# Reading side-chain replacements in a minibinder for an SMI1/KNR4 protein

The starting design is a 65-residue, three-helix minibinder set against a Streptomyces SMI1/KNR4 family protein, or possibly one domain of it. Every structure and binding effect here is computed, and none is measured.

Target sequence: MWDDDSEGEYTPLTPSLEQFLTSFVLQETVFGCRNLATTSEPAALPDQSIPLWLDGWYVFEEPSHSFWSVDSALVADISGTRWIGWNGPDAPSAELGKLQMIRG

Starting binder: SRKRIRRLARKLVKLAKKVTKFAGKEFTHDGFVKDFERGIKRLEKFKGVNKEEIRIFREILNELR

Backbone model:
């Protein structure tokens, strides 16, 4: 449980629904960044990557989802495709794959 | 129930705030609501999507507004 310990402590609605909504929010946060890039040839994640959620549950019975933070960018690996979102002026310095810009 | 929906909405906002910070951006409620609604619209287009789950997501969206 990664919630803080403040008042109104979090209790999951159900494991699958909460897990689905967690993955959904992470995914939509990545896609909502000002800059968005993708690659079907993801490189190994660099040592400074911070795992946010690994080998998460399926969304609509798709393969597992994994999310990281890398150099102030969000990275989502979904079914072999990597999506990278960031909001600052500079692209992340880490090599994340052969990126194709979608937005930005 | 509305109580359950409110609790879940609050949890999702907390998550979005933490994750948006990692992306180098300050969280805005309007931005999150737009992203959430866009995601729901994307989900509604998939064949075989669970309509009951979509209704729950729409209730969460209404609570967020």
């Amino acid at each position: 449980m990664w919630d803080d310990d403040s008042e109104g402590e979090y209790t999951p609605l159900t494991p699958s629904l909460e897990q689905f909504l967690t993955s959904f929010v992470l995914q939509e946060t990545v896609f909502g960044c000002r800059n968005l890039a993708t690659t079907s040839e993801p490189a190994a994640l660099p040592d400074q990557s911070i795992p946010l959620w690994l080998d998460g549950w399926y969304v609509f019975e798709e393969p597992s989802h994994s999310f990281w933070s890398v150099d102030s960018a969000l990275v989502a690996d979904i079914s072999g495709t990597r999506w990278i979102g960031w909001n600052g002026p500079d692209a992340p310095s880490a090599e994340l794959g052969k990126l194709q810009m979608i937005r930005g | 129930s509305r109580k359950r929906i409110r609790r879940l909405a609050r949890k999702l906002v907390k998550l979005a705030k933490k994750v948006t910070k990692f992306a180098g951006k300050e969280f805005t409620h309007d931005g999150f609501v737009k992203d959430f609604e866009r995601g729901i619209k994307r989900l509604e287009k998939f064949k075989g999507v669970n309509k009951e789950e979509i209704r729950i997501f729409r209730e969460i969206l209404n609570e967020l507004r």

Binder helix 1 lays L12, L15 and V19 along a largely hydrophobic target helix containing L21, T22, V25 and L26. Further on, binder F22 and A23 reach the target's strand residues L52, S69 and L74. Helices 2 and 3 cover the target's F20, L21, F24 and V25, and binder R42 forms a salt bridge with target E28.

Each candidate is built on the baseline, the best design so far, and compared with it.

## Candidate 1

Problem: Is F to L at position 22 worth making in the binder?

Solution: Probably, yes. A large gain in binding is predicted. In helix 1, F22 rests against the target's L52 and S69, which leucine only grazes. The binder resettles, bringing its L8 onto target L17 and its R38 into a salt bridge with target E28. The ring may have obstructed this seating. This candidate becomes the baseline.

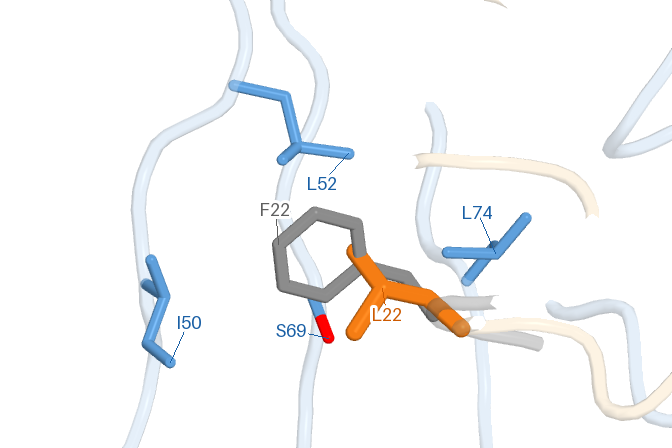
F to L at position 22 near target I50, L52, S69 and L74, with the old side chain gray, the new one orange and target residues blue. Dashes in these pictures mark polar contacts in a single prediction; the discussion ignores those that don't recur across predictions.

## Candidate 2

Problem: How would binding shift with L to V at position 15 and E to D at position 53?

Solution: It would likely weaken. In helix 1, valine trades leucine's hold on target V25 and L26 for T22. In helix 3, aspartate loses a faint contact with target L17. Shorter side chains may cover the surface less well, though either replacement could be responsible.

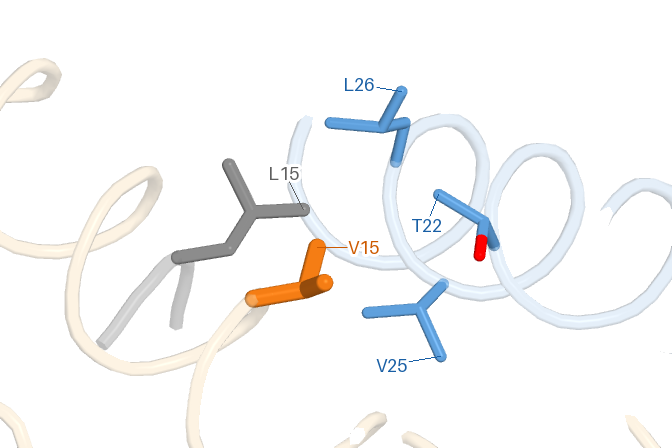
L to V at position 15, with target T22, V25 and L26.

## Candidate 3

Problem: Are R to Y at position 38 and E to K at position 53 expected to increase affinity?

Solution: No; a large decrease is expected. Uncharged tyrosine in helix 2 cannot keep arginine's salt bridge to target E28. K53 reaches target F20, but binder L43 leaves that ring as the binder moves. The lost charge pair is a plausible cause, untested alone.

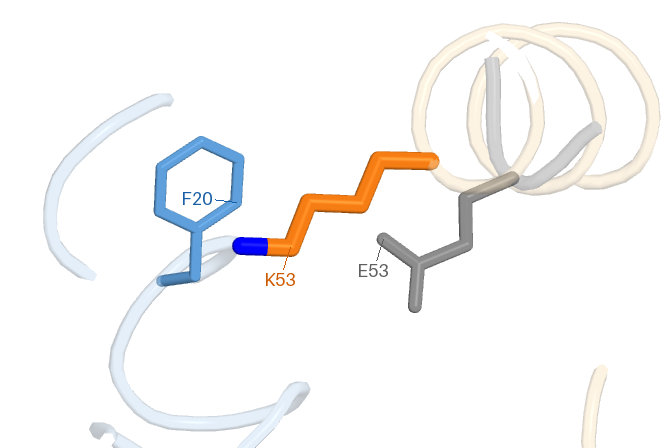
E to K at position 53 beside target F20, with the old binder overlaid on the new pose.

## Candidate 4

Problem: Would G to Y at position 39 be worthwhile?

Solution: Probably not; binding is predicted to fall sharply. Glycine lets helix 2 skim the target's F20 and F24. Tyrosine presses against both, but binder F36 leaves target V25 and binder I40 leaves target L21. The added bulk seems to push the helix out of place.

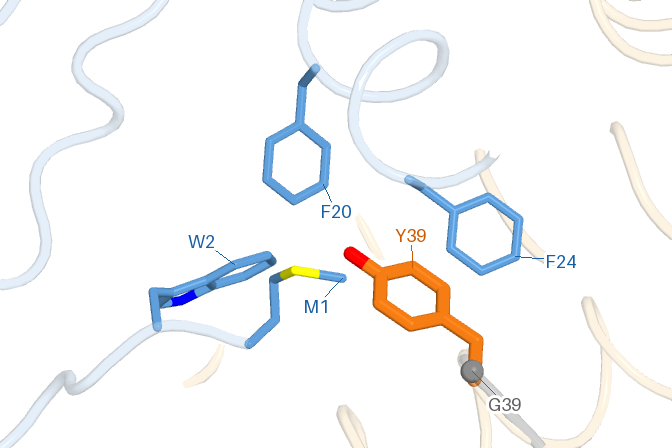
G to Y at position 39, with target M1, W2, F20 and F24 and the old binder superposed.

## Candidate 5

Problem: What happens to binding with L to Y at position 12 and D to S at position 35?

Solution: It would likely weaken greatly. In helix 1, tyrosine keeps leucine's contacts with target L21 and T22 and hydrogen-bonds to T22 and the E18 backbone. In helix 2, serine swaps a like-charge encounter with target E28 for a hydrogen bond. Both look attractive locally, yet the binder moves and its L8, F36 and I40 lose hydrophobic contacts, which may cost more.

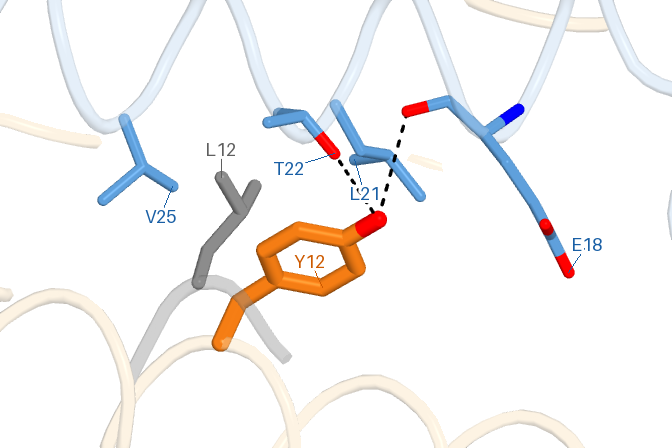
L to Y at position 12, with target E18, L21, T22 and V25 and the old binder superposed.

## Candidate 6

Problem: Should F to Y at position 57 raise affinity?

Solution: No; a decrease is expected. In helix 3, phenylalanine lies against the target's L17 and L21, whereas tyrosine keeps only L21. Its hydroxyl probably suits this oily patch poorly.

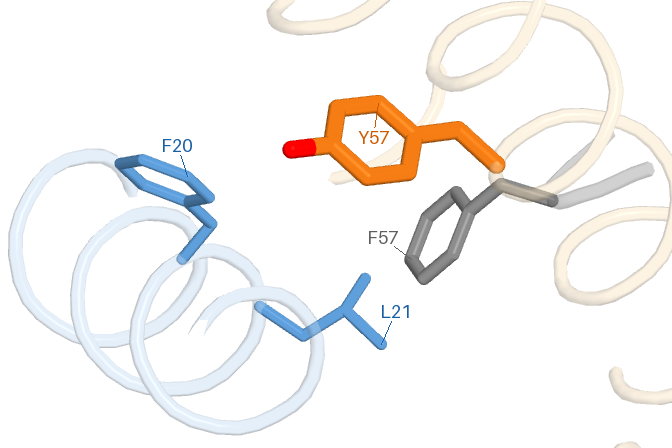
F to Y at position 57, with target F20 and L21 and the old binder superposed.

## Candidate 7

Problem: Are T to N at position 20 and F to L at position 57 worth making?

Solution: Probably, yes. A gain in binding is predicted. In helix 1, N20 brushes target T29, where threonine had no lasting contact. Position 57 moves from target L17 and L21 to F20 and F24. A compact, nonpolar leucine may fit better than either ring, though its effect is not isolated. Both replacements join the baseline.

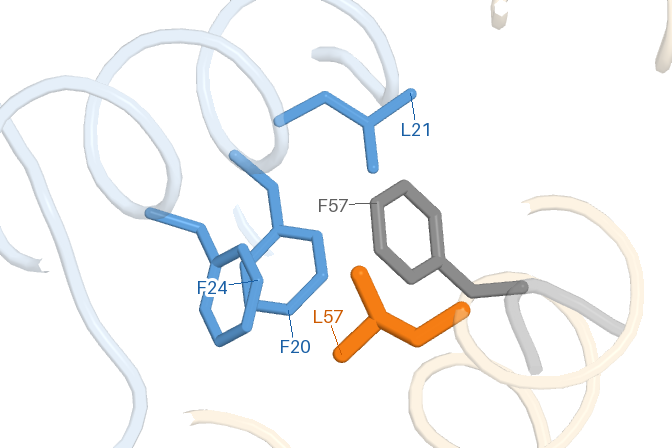
F to L at position 57, with target F20, L21 and F24 and the old binder superposed.

## Candidate 8

Problem: How would binding respond to A to H at position 23 and G to I at position 39?

Solution: It would likely weaken greatly, and the model cannot place this binder reliably. In the baseline, A23 in helix 1 nestles against target L74 and its backbone bonds to target N87, while G39 skims target F24 and E28. Crowding at either site is plausible.

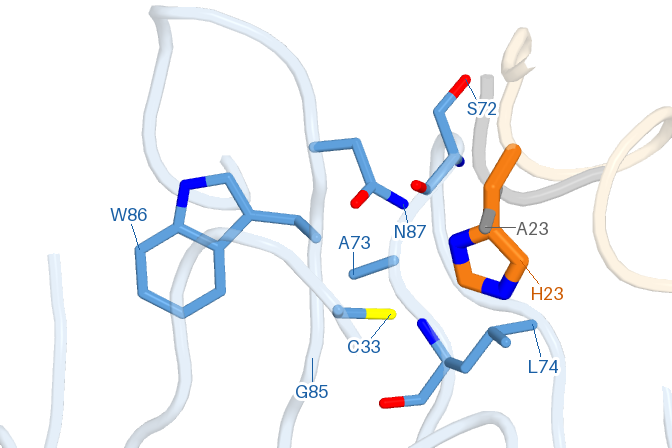
A to H at position 23, placed on the earlier pose, with target C33, S72, A73, L74, G85, W86 and N87.

## Candidate 9

Problem: Is higher affinity expected from N to M at position 50 and E to W at position 53?

Solution: No; a large decrease is expected. Loop residue 50 goes from grazing target D3 to meeting F20 and F60, and W53 adds target L17 to its F20 contact. The binder shifts and its F36 leaves target V25, but the contacts do not explain so large a drop.

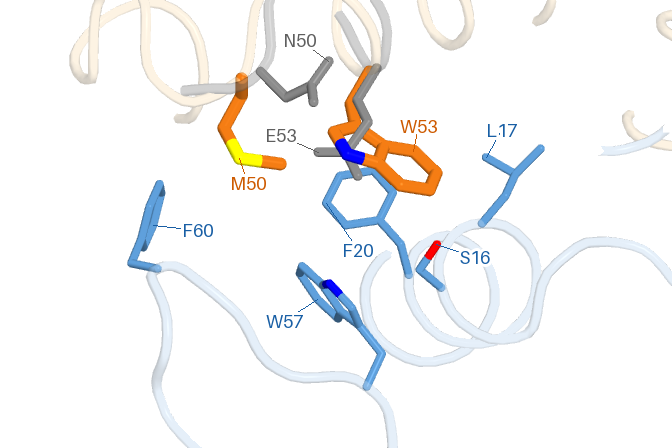
E to W at position 53 and N to M at position 50, with target S16, L17, F20, W57 and F60 and the old binder superposed.

## Candidate 10

Problem: Is there anything to gain from F to A at position 46?

Solution: Not for binding; no real change is expected. In this baseline, neither side chain at this loop position holds a lasting contact with the target, so removing the ring probably costs little. F46 stays.

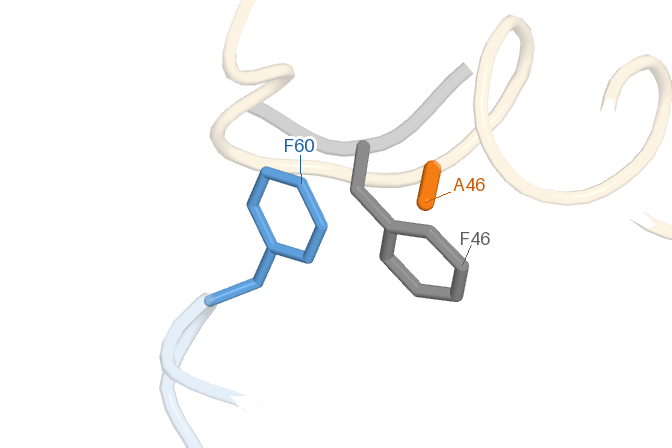
F to A at position 46, with target F60.

## Candidate 11

Problem: How would binding shift with V to W at position 19 and I to M at position 56?

Solution: It would probably not shift much. In helix 1, valine touches target L26, T29 and L74. Tryptophan instead covers T22, V25 and L26, while binder L15 loses T22 and V25, so the gains and losses may cancel. In helix 3, methionine keeps isoleucine's contact with target L17. Neither replacement is kept.

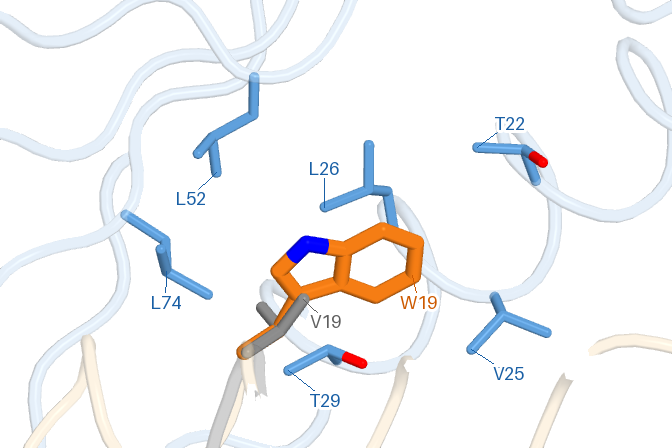
V to W at position 19, with target T22, V25, L26, T29, L52 and L74.

## Candidate 12

Problem: Is F to Y at position 46 expected to increase affinity?

Solution: No; essentially no change is expected. Like phenylalanine and alanine at this loop position, tyrosine finds no regular partner on the target. The baseline stands.

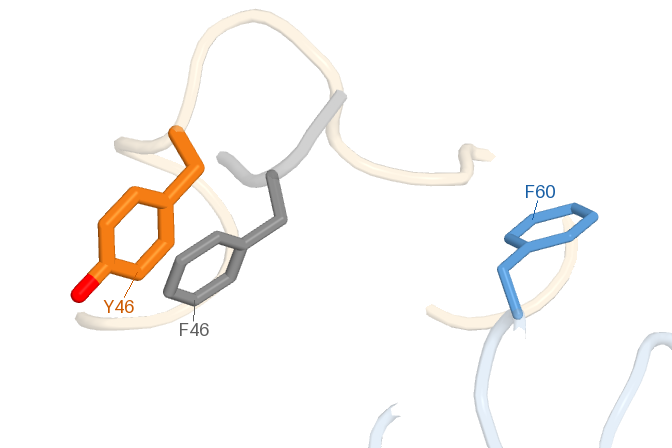
F to Y at position 46, with target F60.

## Candidate 13

Problem: Would R to L at position 4 and K to E at position 51 pay off?

Solution: Not for binding; no real change is expected. Early in helix 1, leucine finds target L13 where arginine had no stable partner, but this contact may be too peripheral to matter. Position 51 in helix 3 stays unengaged with either charge. Neither replacement is kept.

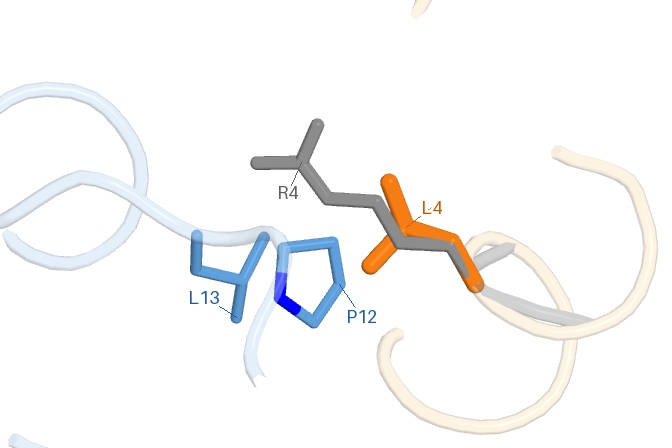
R to L at position 4, with target P12 and L13 and the old binder superposed.

## Candidate 14

Problem: What happens to binding with K to S at position 11 and V to G at position 19?

Solution: It would probably stay about the same. Helix 1 gives up the salt bridge from K11 to target E18 and most of V19's hydrophobic contact. Meanwhile binder L22 settles onto target L52, and binder A23 gains a backbone-to-backbone bond with target N87, perhaps compensating. The baseline stands.

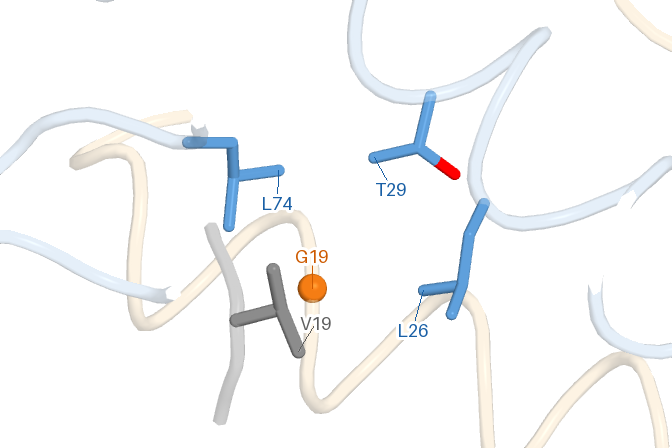
V to G at position 19, with target L26, T29 and L74.

## Candidate 15

Problem: Should L to K at position 22 and K to E at position 25 raise affinity?

Solution: No; a decrease is expected. K22 leans on target L52, which leucine only brushed, bringing a charge near a nonpolar side chain. In the following loop, E25 still touches target N87 but loses lysine's hydrogen bond to the target's G32 backbone. Either could account for the decline.

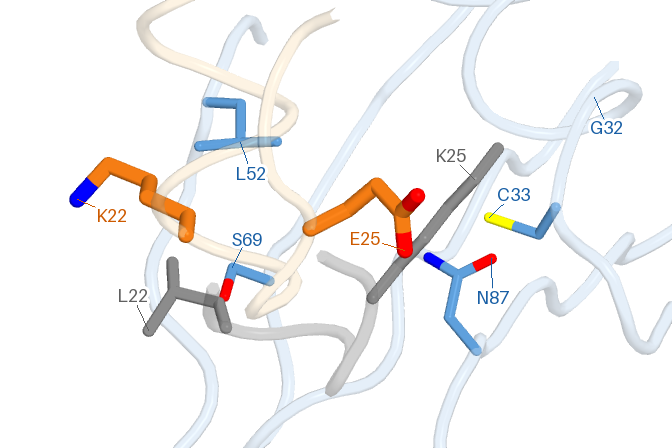
L to K at position 22 and K to E at position 25, with target G32, C33, L52, S69 and N87.

## Candidate 16

Problem: Are G to M at position 39 and K to M at position 47 worth making?

Solution: Probably not; binding is predicted to fall. Loop position 47 stays unengaged. M39 meets target F20 and F24, but binder F36 slips off target V25 and binder D35 approaches the like-charged target E28. As with tyrosine, a side chain at 39 appears to displace helix 2.

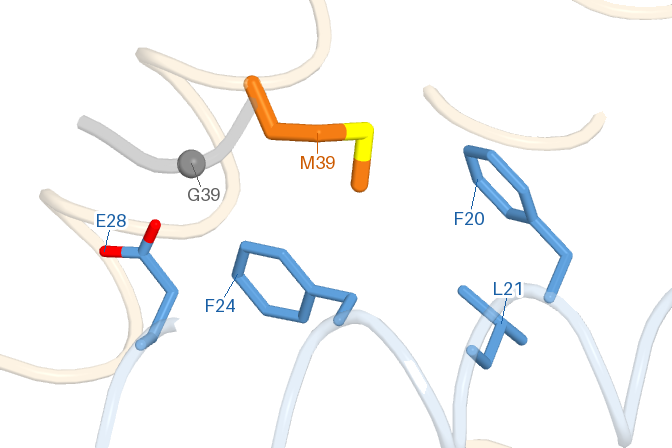
G to M at position 39, with target F20, L21, F24 and E28.

## Candidate 17

Problem: How would binding shift with A to T at position 23?

Solution: It would likely weaken. Threonine keeps alanine's contact with target L74 and its backbone bond to target N87, and adds another hydrogen bond to N87. However, binder F36 loses target V25. The contacts give no clear cause, though a snug site would fit the histidine candidate too.

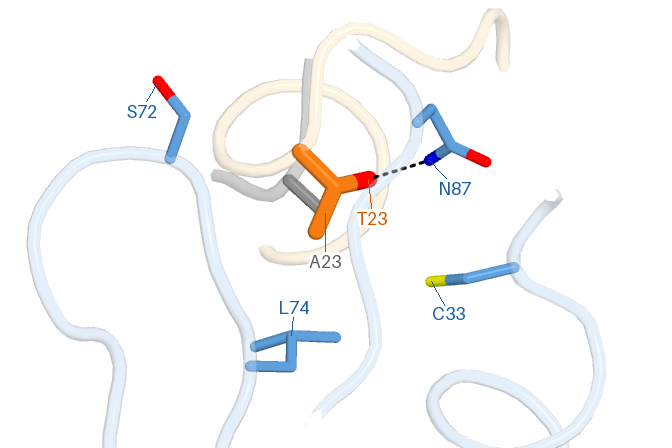
A to T at position 23, with target C33, S72, L74 and N87.

## Candidate 18

Problem: Are A to L at position 16 and V to A at position 19 expected to increase affinity?

Solution: No; a large decrease is expected. In helix 1, L16 presses on target V25, which alanine only grazed, and on L26, while binder L15 loses target T22 and V25. A19 keeps only target L74. Since even glycine appears tolerated at 19, bulk at 16 is the likelier cause.

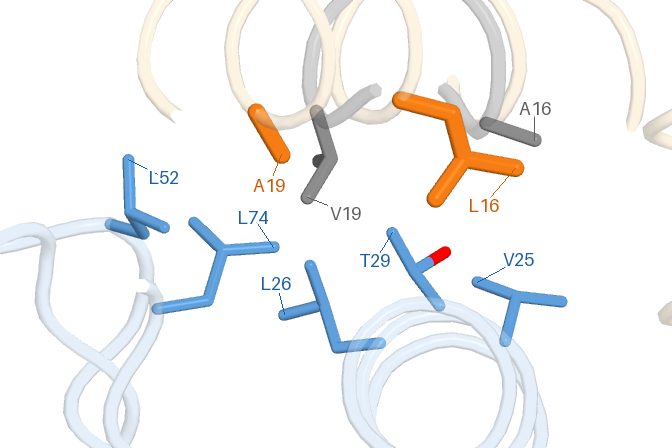
V to A at position 19, in the candidate carrying A to L at position 16, with target V25, L26, T29, L52 and L74.

## Candidate 19

Problem: Would L to H at position 8 and V to A at position 19 be worthwhile?

Solution: Probably, yes. A gain in binding is predicted. In helix 1, position 8 leaves target L21 to lie against E18 and hydrogen-bond to T22, polar partners that suit histidine. A19 again keeps only target L74. The binder resettles, and its R4 takes over from K11 in the salt bridge with target E18. Neither replacement is tested alone, and both are kept.

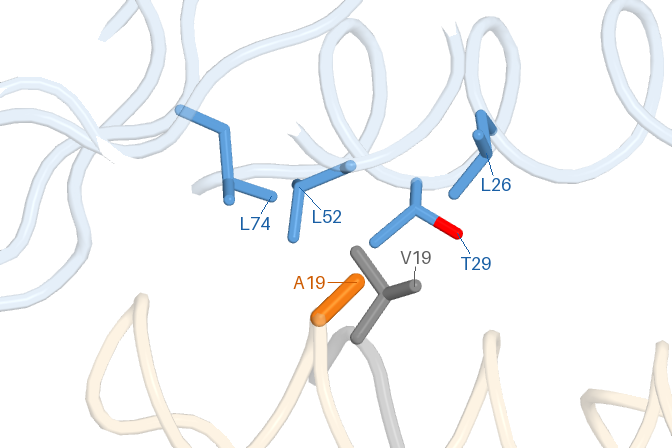
V to A at position 19, with target L26, T29, L52 and L74.

## The best design

Candidate 19 is the best overall, with a confidently modelled interface and binding predicted to be much stronger than at the start. It carries L to H at position 8, V to A at position 19, T to N at position 20, F to L at position 22 and F to L at position 57.

Final binder: SRKRIRRHARKLVKLAKKANKLAGKEFTHDGFVKDFERGIKRLEKFKGVNKEEIRILREILNELR

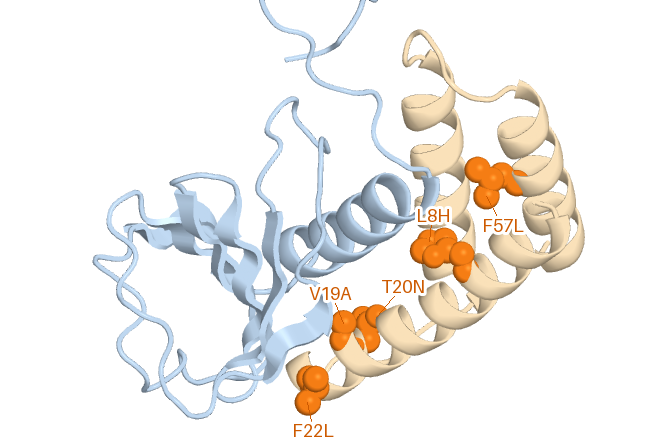
The final complex, with the target pale blue, the binder pale orange and side chains that differ from the start as orange spheres.

## What this target wants

The predictions favor moderately sized nonpolar side chains along the target helix. Binder L12, L15, F32, L43 and L57 cover the target's L17, F20, L21, V25 and L26, and in the final pose binder F46 also reaches target F20. Beside the target's strands, leucine is preferred to phenylalanine at binder position 22, and alanine suits position 23, against target L74 and N87.

Polar contacts border this core in the favored design: binder R4 with target E18, binder H8 with target T22, binder K25 with the target's G32 backbone, and binder R38 with target E28.

The predictions favor keeping glycine at binder position 39 and alanine at 16 and 23, while position 19 appears to accept a range of sizes. They disfavor tyrosine at 57 and, less certainly because the replacements come in pairs, tyrosine at 12 or 38, valine at 15, lysine at 22 and glutamate at 25. Above all, they warn against bulk that gains a local contact while unseating the helices elsewhere.